Nanobody mutations at the surface of a DUF4174 protein

A loop glutamate, contacted by four residues of the starting nanobody, was the most distinctive feature of the site on the target, a DUF4174 domain-containing protein from Methylobacteriaceae. All structures and binding outcomes described here were computed predictions, and none was measured experimentally.

Target sequence: MMDSITPAKAEHDPLARYRWTARVLVVLAADPESPDLAEQKRQIESLKDGAAERELVVVQPPAGSAEATALRTWLGLSSEPFQAVLVGKDGGVKLRAAKPIMAPELVATIDAMPMRQDEMRRRTRSP

Starting nanobody: EVQLVESGGGVVQPGGSLRLSCVASRIISRLGVMAWYRQTPGNQRDWLATISYRGGTAYADSVKGRFTVSRDNAKNTVYLQMNSLRPEDTALYYCRDEAYQYWGQGTLVTVSS

Computed backbone of the complex, before any changes:
Amino acid sequence: MMDSITPAKAEHDPLARYRWTARVLVVLAADPESPDLAEQKRQIESLKDGAAERELVVVQPPAGSAEATALRTWLGLSSEPFQAVLVGKDGGVKLRAAKPIMAPELVATIDAMPMRQDEMRRRTRSP
Amino acid sequence: EVQLVESGGGVVQPGGSLRLSCVASRIISRLGVMAWYRQTPGNQRDWLATISYRGGTAYADSVKGRFTVSRDNAKNTVYLQMNSLRPEDTALYYCRDEAYQYWGQGTLVTVSS
């Protein structure tokens, strides 16, 4: 509805606003009423403060939107009914699934990233 | 129902400054990655700045050097300091919780001579 964000230009990274500041879970579904969307949201919400601590961002554009198209193109995604893609702060894809990614797997995957391990060693300074 | 409340908007002359605040009032125990956007009538919301939980920042080119985002995690508050304001900065300004995609209600900034 009024949640639409101005899309990135076609040749630019649609996730550039998050580079080096956040890890991004991209959630794409063909059906806005998908049970997989509802499950993915529930898994993210179950993280509570853990999402904040890991600097996790969720990008869930409307089906058929310019943002959804740009993300599919940029990430090389097919037209699966549901896709979840975890992108690291370096812009690299770290996990790709056609089903909701469960909270324990999200946490384990993020905590294995070298930049996350460095963050956990540091307490107060931006890396 | 609104979990985020923006404040600090108002009318200011060109070259002036404003400081916006975004406070989480309930439910959210900690703010994660937060961002500021703005919207003019008939347009989609434009990204302005992002601030990470640990204080890393990124800015849109249109506001670099003029706007500064900051946070106070103890108060669950994020700020946008806006300097050297121009008429084209007139817009409704929103904060957003990027982890859960919650928007605030917005605060109006009008820059007018």

Numbering runs sequentially along each chain and follows no antibody scheme. The glutamate, target Glu55, met binder Val33 in CDR1 and Ser52, Tyr53 and Arg54 in CDR2. CDR3 lay against the target strand from Leu56 to Val58, while the nanobody framework held the target's N-terminal loop. Each candidate was compared with the working design, the best sequence up to that point.

The first candidate carried V33F in CDR1, where valine had rested against target Ala22, Glu55 and Val57. It was far inferior by the score and was dropped. The ring reached target Tyr18 and Thr21 but left Glu55, and binder Arg30, Tyr37 and Gln44 each lost a contact. The extra bulk probably shifted the whole nanobody.

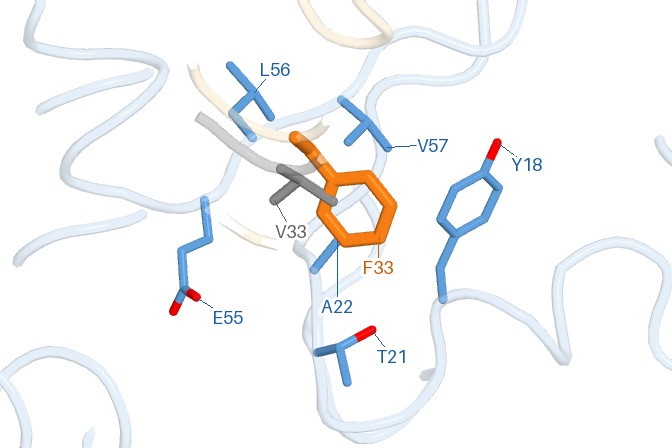
V33F beside target Tyr18, Thr21, Ala22, Glu55 and Val57, with the old side chain gray, the new one orange and target residues blue. Only one of the repeated predictions is pictured each time, with dashes for its possible hydrogen bonds; the description keeps to bonds found in a majority of the models.

Q101N shortened a CDR3 glutamine that lay against target Val58 and hydrogen-bonded to its backbone. The score was essentially unchanged, and glutamine stayed. Asparagine gave up both contacts and only grazed target Met1 and Met2, suggesting that the original bond contributed little.

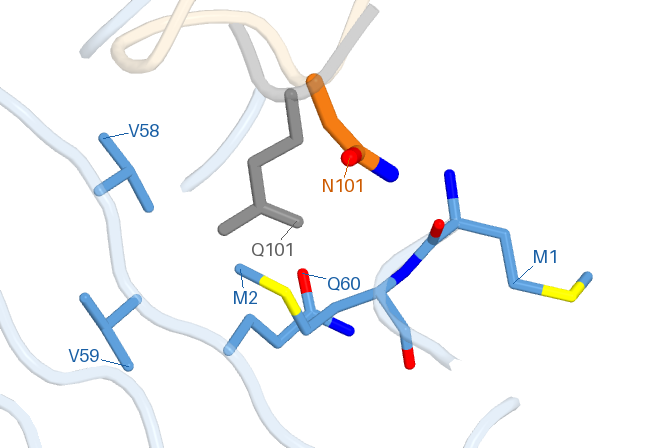
Q101N with target Met1, Met2, Val58, Val59 and Gln60.

G55R added a long, charged side chain at a CDR2 glycine with no consistent target contact. This candidate scored level with the working design and was not kept. Arginine found no lasting partner either, so its charge apparently went unused.

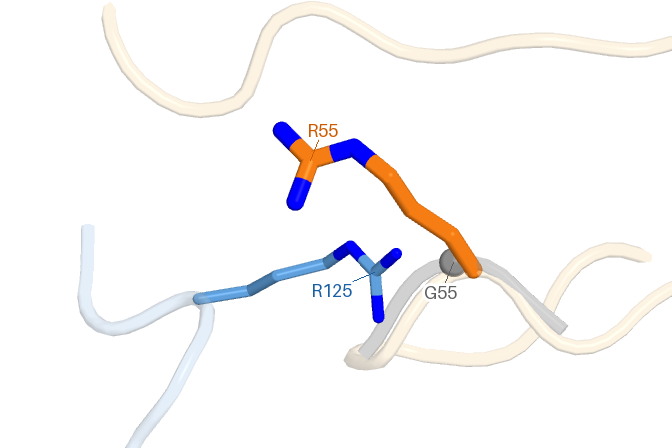
G55R with target Arg125.

Further along CDR2, A58I enlarged an alanine that only brushed target Arg17 and Thr21. The candidate was superior by the score and became the working design. Isoleucine settled against target Thr21, whose methyl group offers a small nonpolar surface. The larger side chain probably closed a gap that alanine could not span.

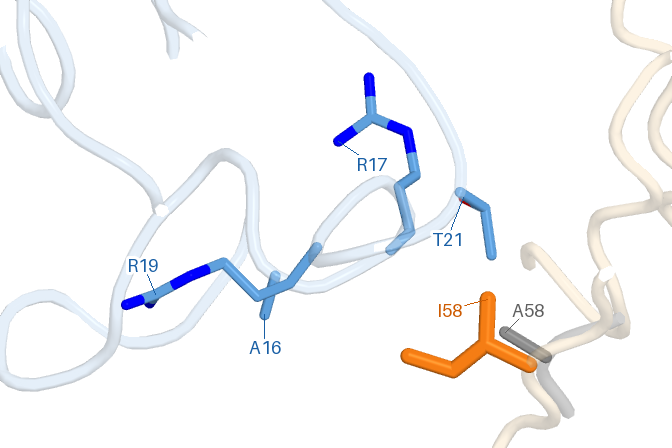
A58I with target Ala16, Arg17, Arg19 and Thr21.

With binder Ile58 in place, L31F exchanged a CDR1 leucine that made glancing contact with target Ala52. The two designs were comparable by the score, and leucine remained. Phenylalanine touched the same alanine just as lightly, so the ring seemed to add no useful packing.

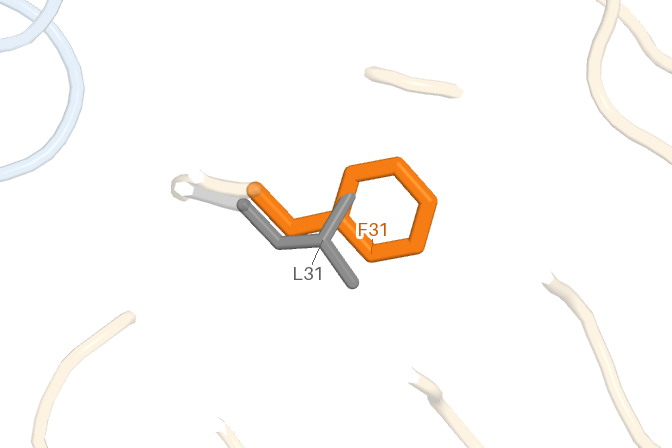
L31F, with no target residue near enough to be drawn.

L31G removed that leucine side chain, which lay at the fringe of target Ala52. The result was inferior by the score and was set aside. Glycine still skimmed the alanine, but binder Ser52 lost its packing with target Glu55, binder Tyr53 with target Ala52, and binder Arg45 with target Asp3. Since phenylalanine had been tolerated, a bulky residue here may have supported the shape of the binding loops.

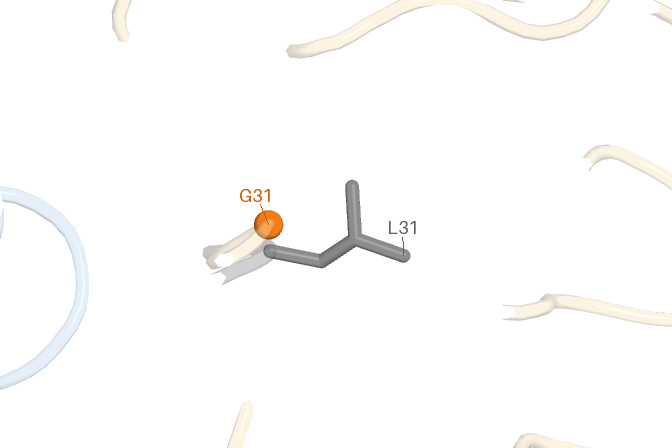
L31G, with no target residue within drawing range.

In CDR2, R54G replaced an arginine that leaned on target Glu55 and Glu119 and bonded to Glu55 through its own backbone. The score hardly moved, and arginine was retained. Glycine preserved the backbone hydrogen bond, while binder Arg30 gained contact with target Ala52. The main chain appeared to matter more here than the side chain.

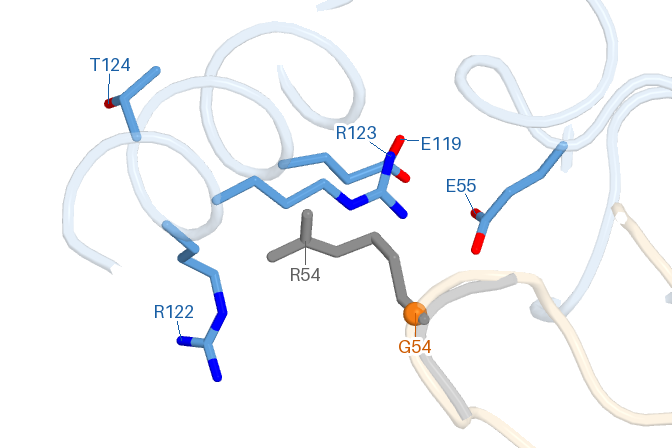
R54G with target Glu55, Glu119, Arg122 and Arg123.

G32V placed a branched side chain on a CDR1 glycine that scarcely reached target Ala52. By the score it was far inferior, and the working design stood. Valine pressed against target Ala52 and Glu55. Binder Thr50 moved from target Tyr18 to Thr21, and binder Arg30 and Ser52 lost packing with target Asp49 and Glu55, respectively. Valine may have crowded the glutamate or strained a turn suited to glycine.

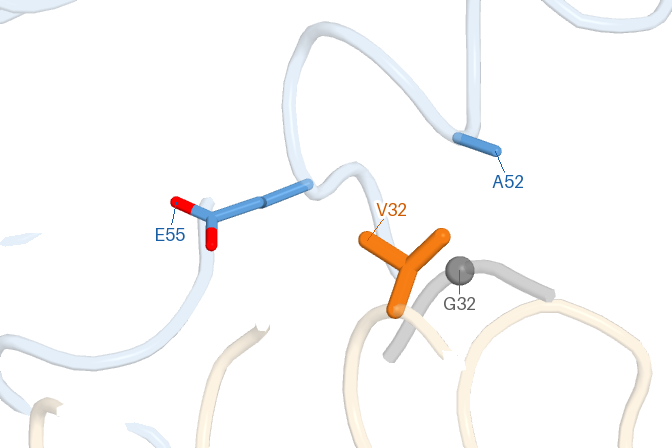
G32V with target Ala52 and Glu55.

Y53N altered the CDR2 tyrosine that covered target Ala52, Glu53 and Glu55 and made a backbone hydrogen bond to Glu55. It proved inferior by the score and was discarded. Asparagine bonded to the backbone of target Ala52 and still touched Glu55, but the wider packing and the original bond were gone, as was the contact of binder Ile58 with target Thr21. One new polar bond probably could not replace a broad surface.

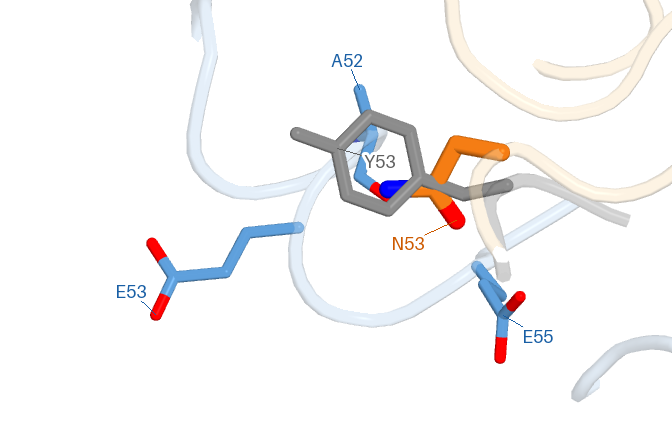
Y53N with target Ala52, Glu53 and Glu55.

In CDR3, A99N introduced an amide where alanine had lightly touched target Ile44, Leu56, Val57 and Val58. This candidate was inferior by the score and was not carried forward. Asparagine hydrogen-bonded to the backbone of target Leu56, while binder Thr50, Ser52 and Tyr100 each lost a packing contact. Stripping water from an amide in such nonpolar surroundings likely cost more than the bond returned.

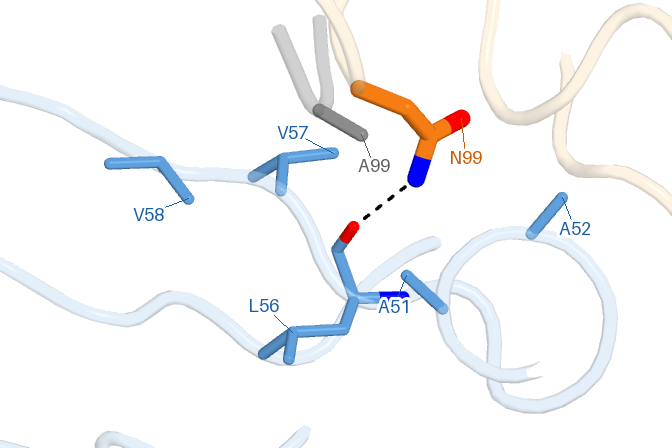
A99N with target Ala51, Ala52, Leu56, Val57 and Val58.

E98M changed a CDR3 glutamate that hydrogen-bonded to target Tyr18, lay against Tyr18 and Val57, and paired backbones with Val58. The score did not separate it from the working design, which kept glutamate. Methionine held both strand contacts but lost target Tyr18, and binder Val33, Tyr37 and Gln44 each shed a contact. The strand interactions, which need no charge, may have been this position's main contribution.

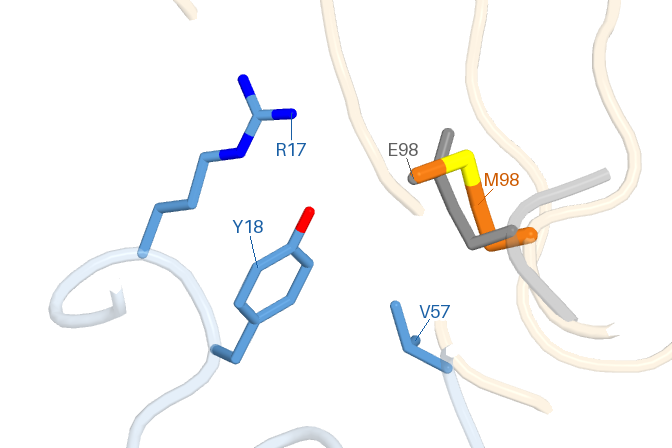
E98M with target Arg17, Tyr18 and Val57.

A99L put a larger hydrocarbon on the CDR3 alanine that sat loosely beside target Ile44 and the strand from Leu56 to Val58. Superior by the score, it joined A58I in the working design. Leucine nestled among target Ile44, Ala51 and Leu56, although binder Tyr100 lost its own contact with that isoleucine. Leucine and asparagine are similar in shape, so their opposite outcomes pointed to a pocket that preferred nonpolar atoms.

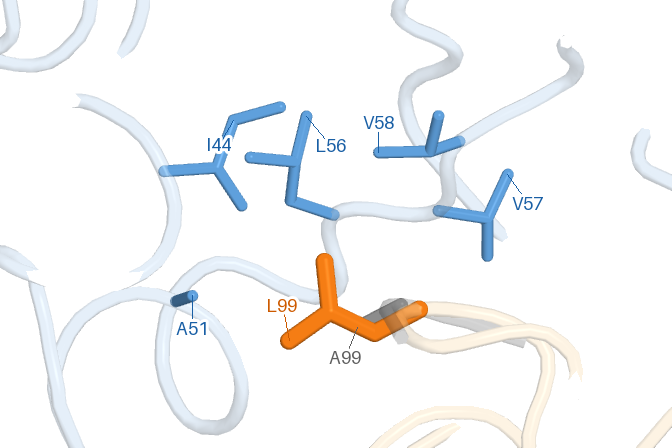
A99L with target Ile44, Ala51, Leu56, Val57 and Val58.

On this double mutant, Y53R substituted a positive charge for the tyrosine lying across target Ala52, Glu53 and Glu55. It was about equal by the score and was not adopted. Arginine kept the packing and backbone bond with target Glu55. Binder Arg54 gained a salt bridge to target Glu53 as binder Arg30 lost one to target Asp49, changes that may have offset each other.

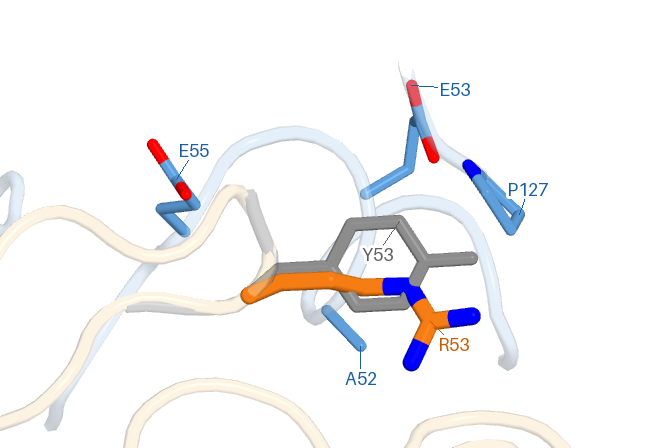
Y53R with target Ala52, Glu53, Glu55 and Pro127.

Y53F removed only the hydroxyl from the same tyrosine over target Ala52, Glu53 and Glu55. The score stayed about the same, and tyrosine was kept. Phenylalanine reproduced all of the tyrosine's contacts, although binder Arg30 lost its salt bridge to target Asp49. The hydroxyl therefore seemed dispensable.

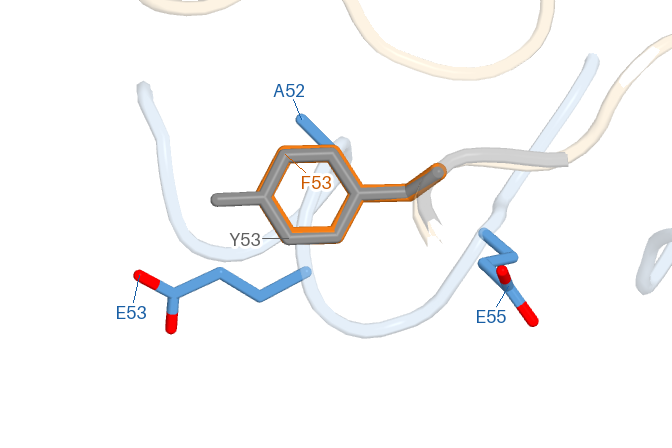
Y53F with target Ala52, Glu53 and Glu55.

R54F replaced the neighboring arginine, which in this working design formed salt bridges with target Glu55 and Glu119, bonded to the backbone of Glu53, and sat near the like charges of Arg116 and Arg123. The candidate was on a par by the score and was not taken up. Phenylalanine kept the main-chain bond to target Glu55 and lay against Glu55, Glu119 and Arg123. As with glycine, losing the charge cost little, perhaps because nearby repulsion had partly canceled its attraction.

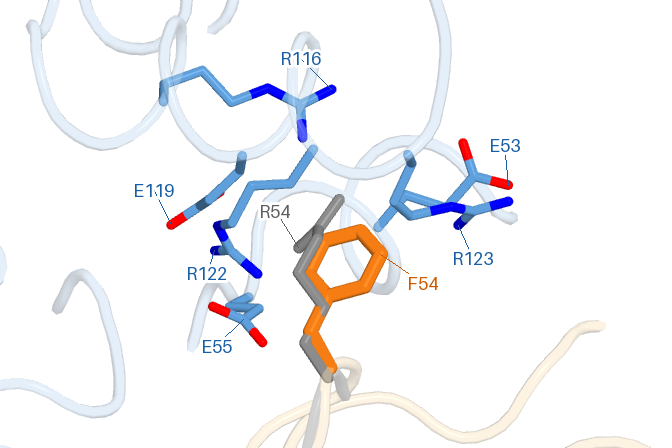
R54F with target Glu53, Glu55, Arg116, Glu119 and Arg123.

V33K brought a lysine to the CDR1 position where valine fitted among target Ala22, Glu55 and Val57. It was far inferior by the score and was rejected. The complex could not be modeled reliably, so no contacts were available to explain the result. Like phenylalanine, lysine was probably too large, and burying its charge may have added a penalty despite the nearby glutamate.

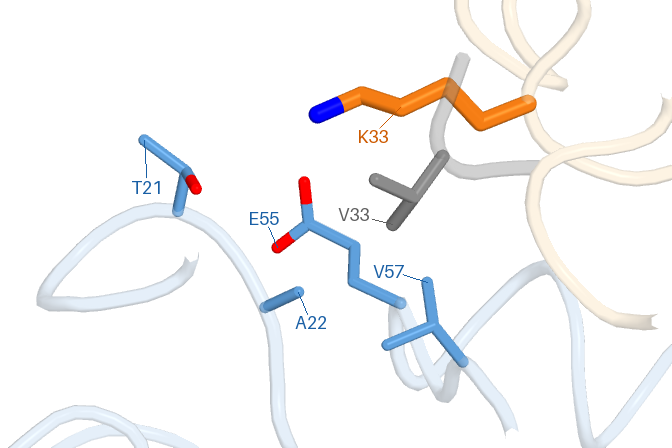
V33K with target Thr21, Ala22, Glu55 and Val57.

The best design overall combined A58I and A99L. It was far superior to the starting nanobody by the score, and its interface was predicted with confidence.

Final nanobody: EVQLVESGGGVVQPGGSLRLSCVASRIISRLGVMAWYRQTPGNQRDWLATISYRGGTIYADSVKGRFTVSRDNAKNTVYLQMNSLRPEDTALYYCRDELYQYWGQGTLVTVSS

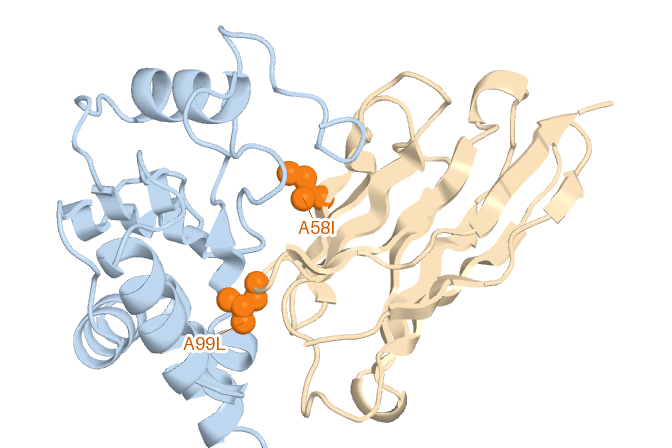
The whole final complex, with the target pale blue, the binder pale orange and the side chains changed by A58I and A99L as orange spheres.

Taken together, the predictions favored nonpolar side chains where the binder fell just short of the target: leucine at binder position 99 against target Ile44, Ala51 and Leu56, and isoleucine at binder position 58 against target Thr21. Around target Glu55, they favored a binder with compact Val33, Gly32, a bulky residue at 31 and a large side chain, aromatic or arginine, at 53. Binder positions 54 and 98 accepted other side chains while keeping their backbone bonds to target Glu55 and Val58, and binder positions 55 and 101 each tolerated the one mutation tried.

Other modeled contacts were never tested by mutation, including binder Arg30 with target Asp49 and Glu53, binder Ser52 with target Glu55, and the framework along the target's N-terminal loop. The predictions argued against added bulk at binder positions 32 and 33, a lysine at 33, loss of the side chain at 31, and short polar residues at 53 or 99, even when these made a new hydrogen bond.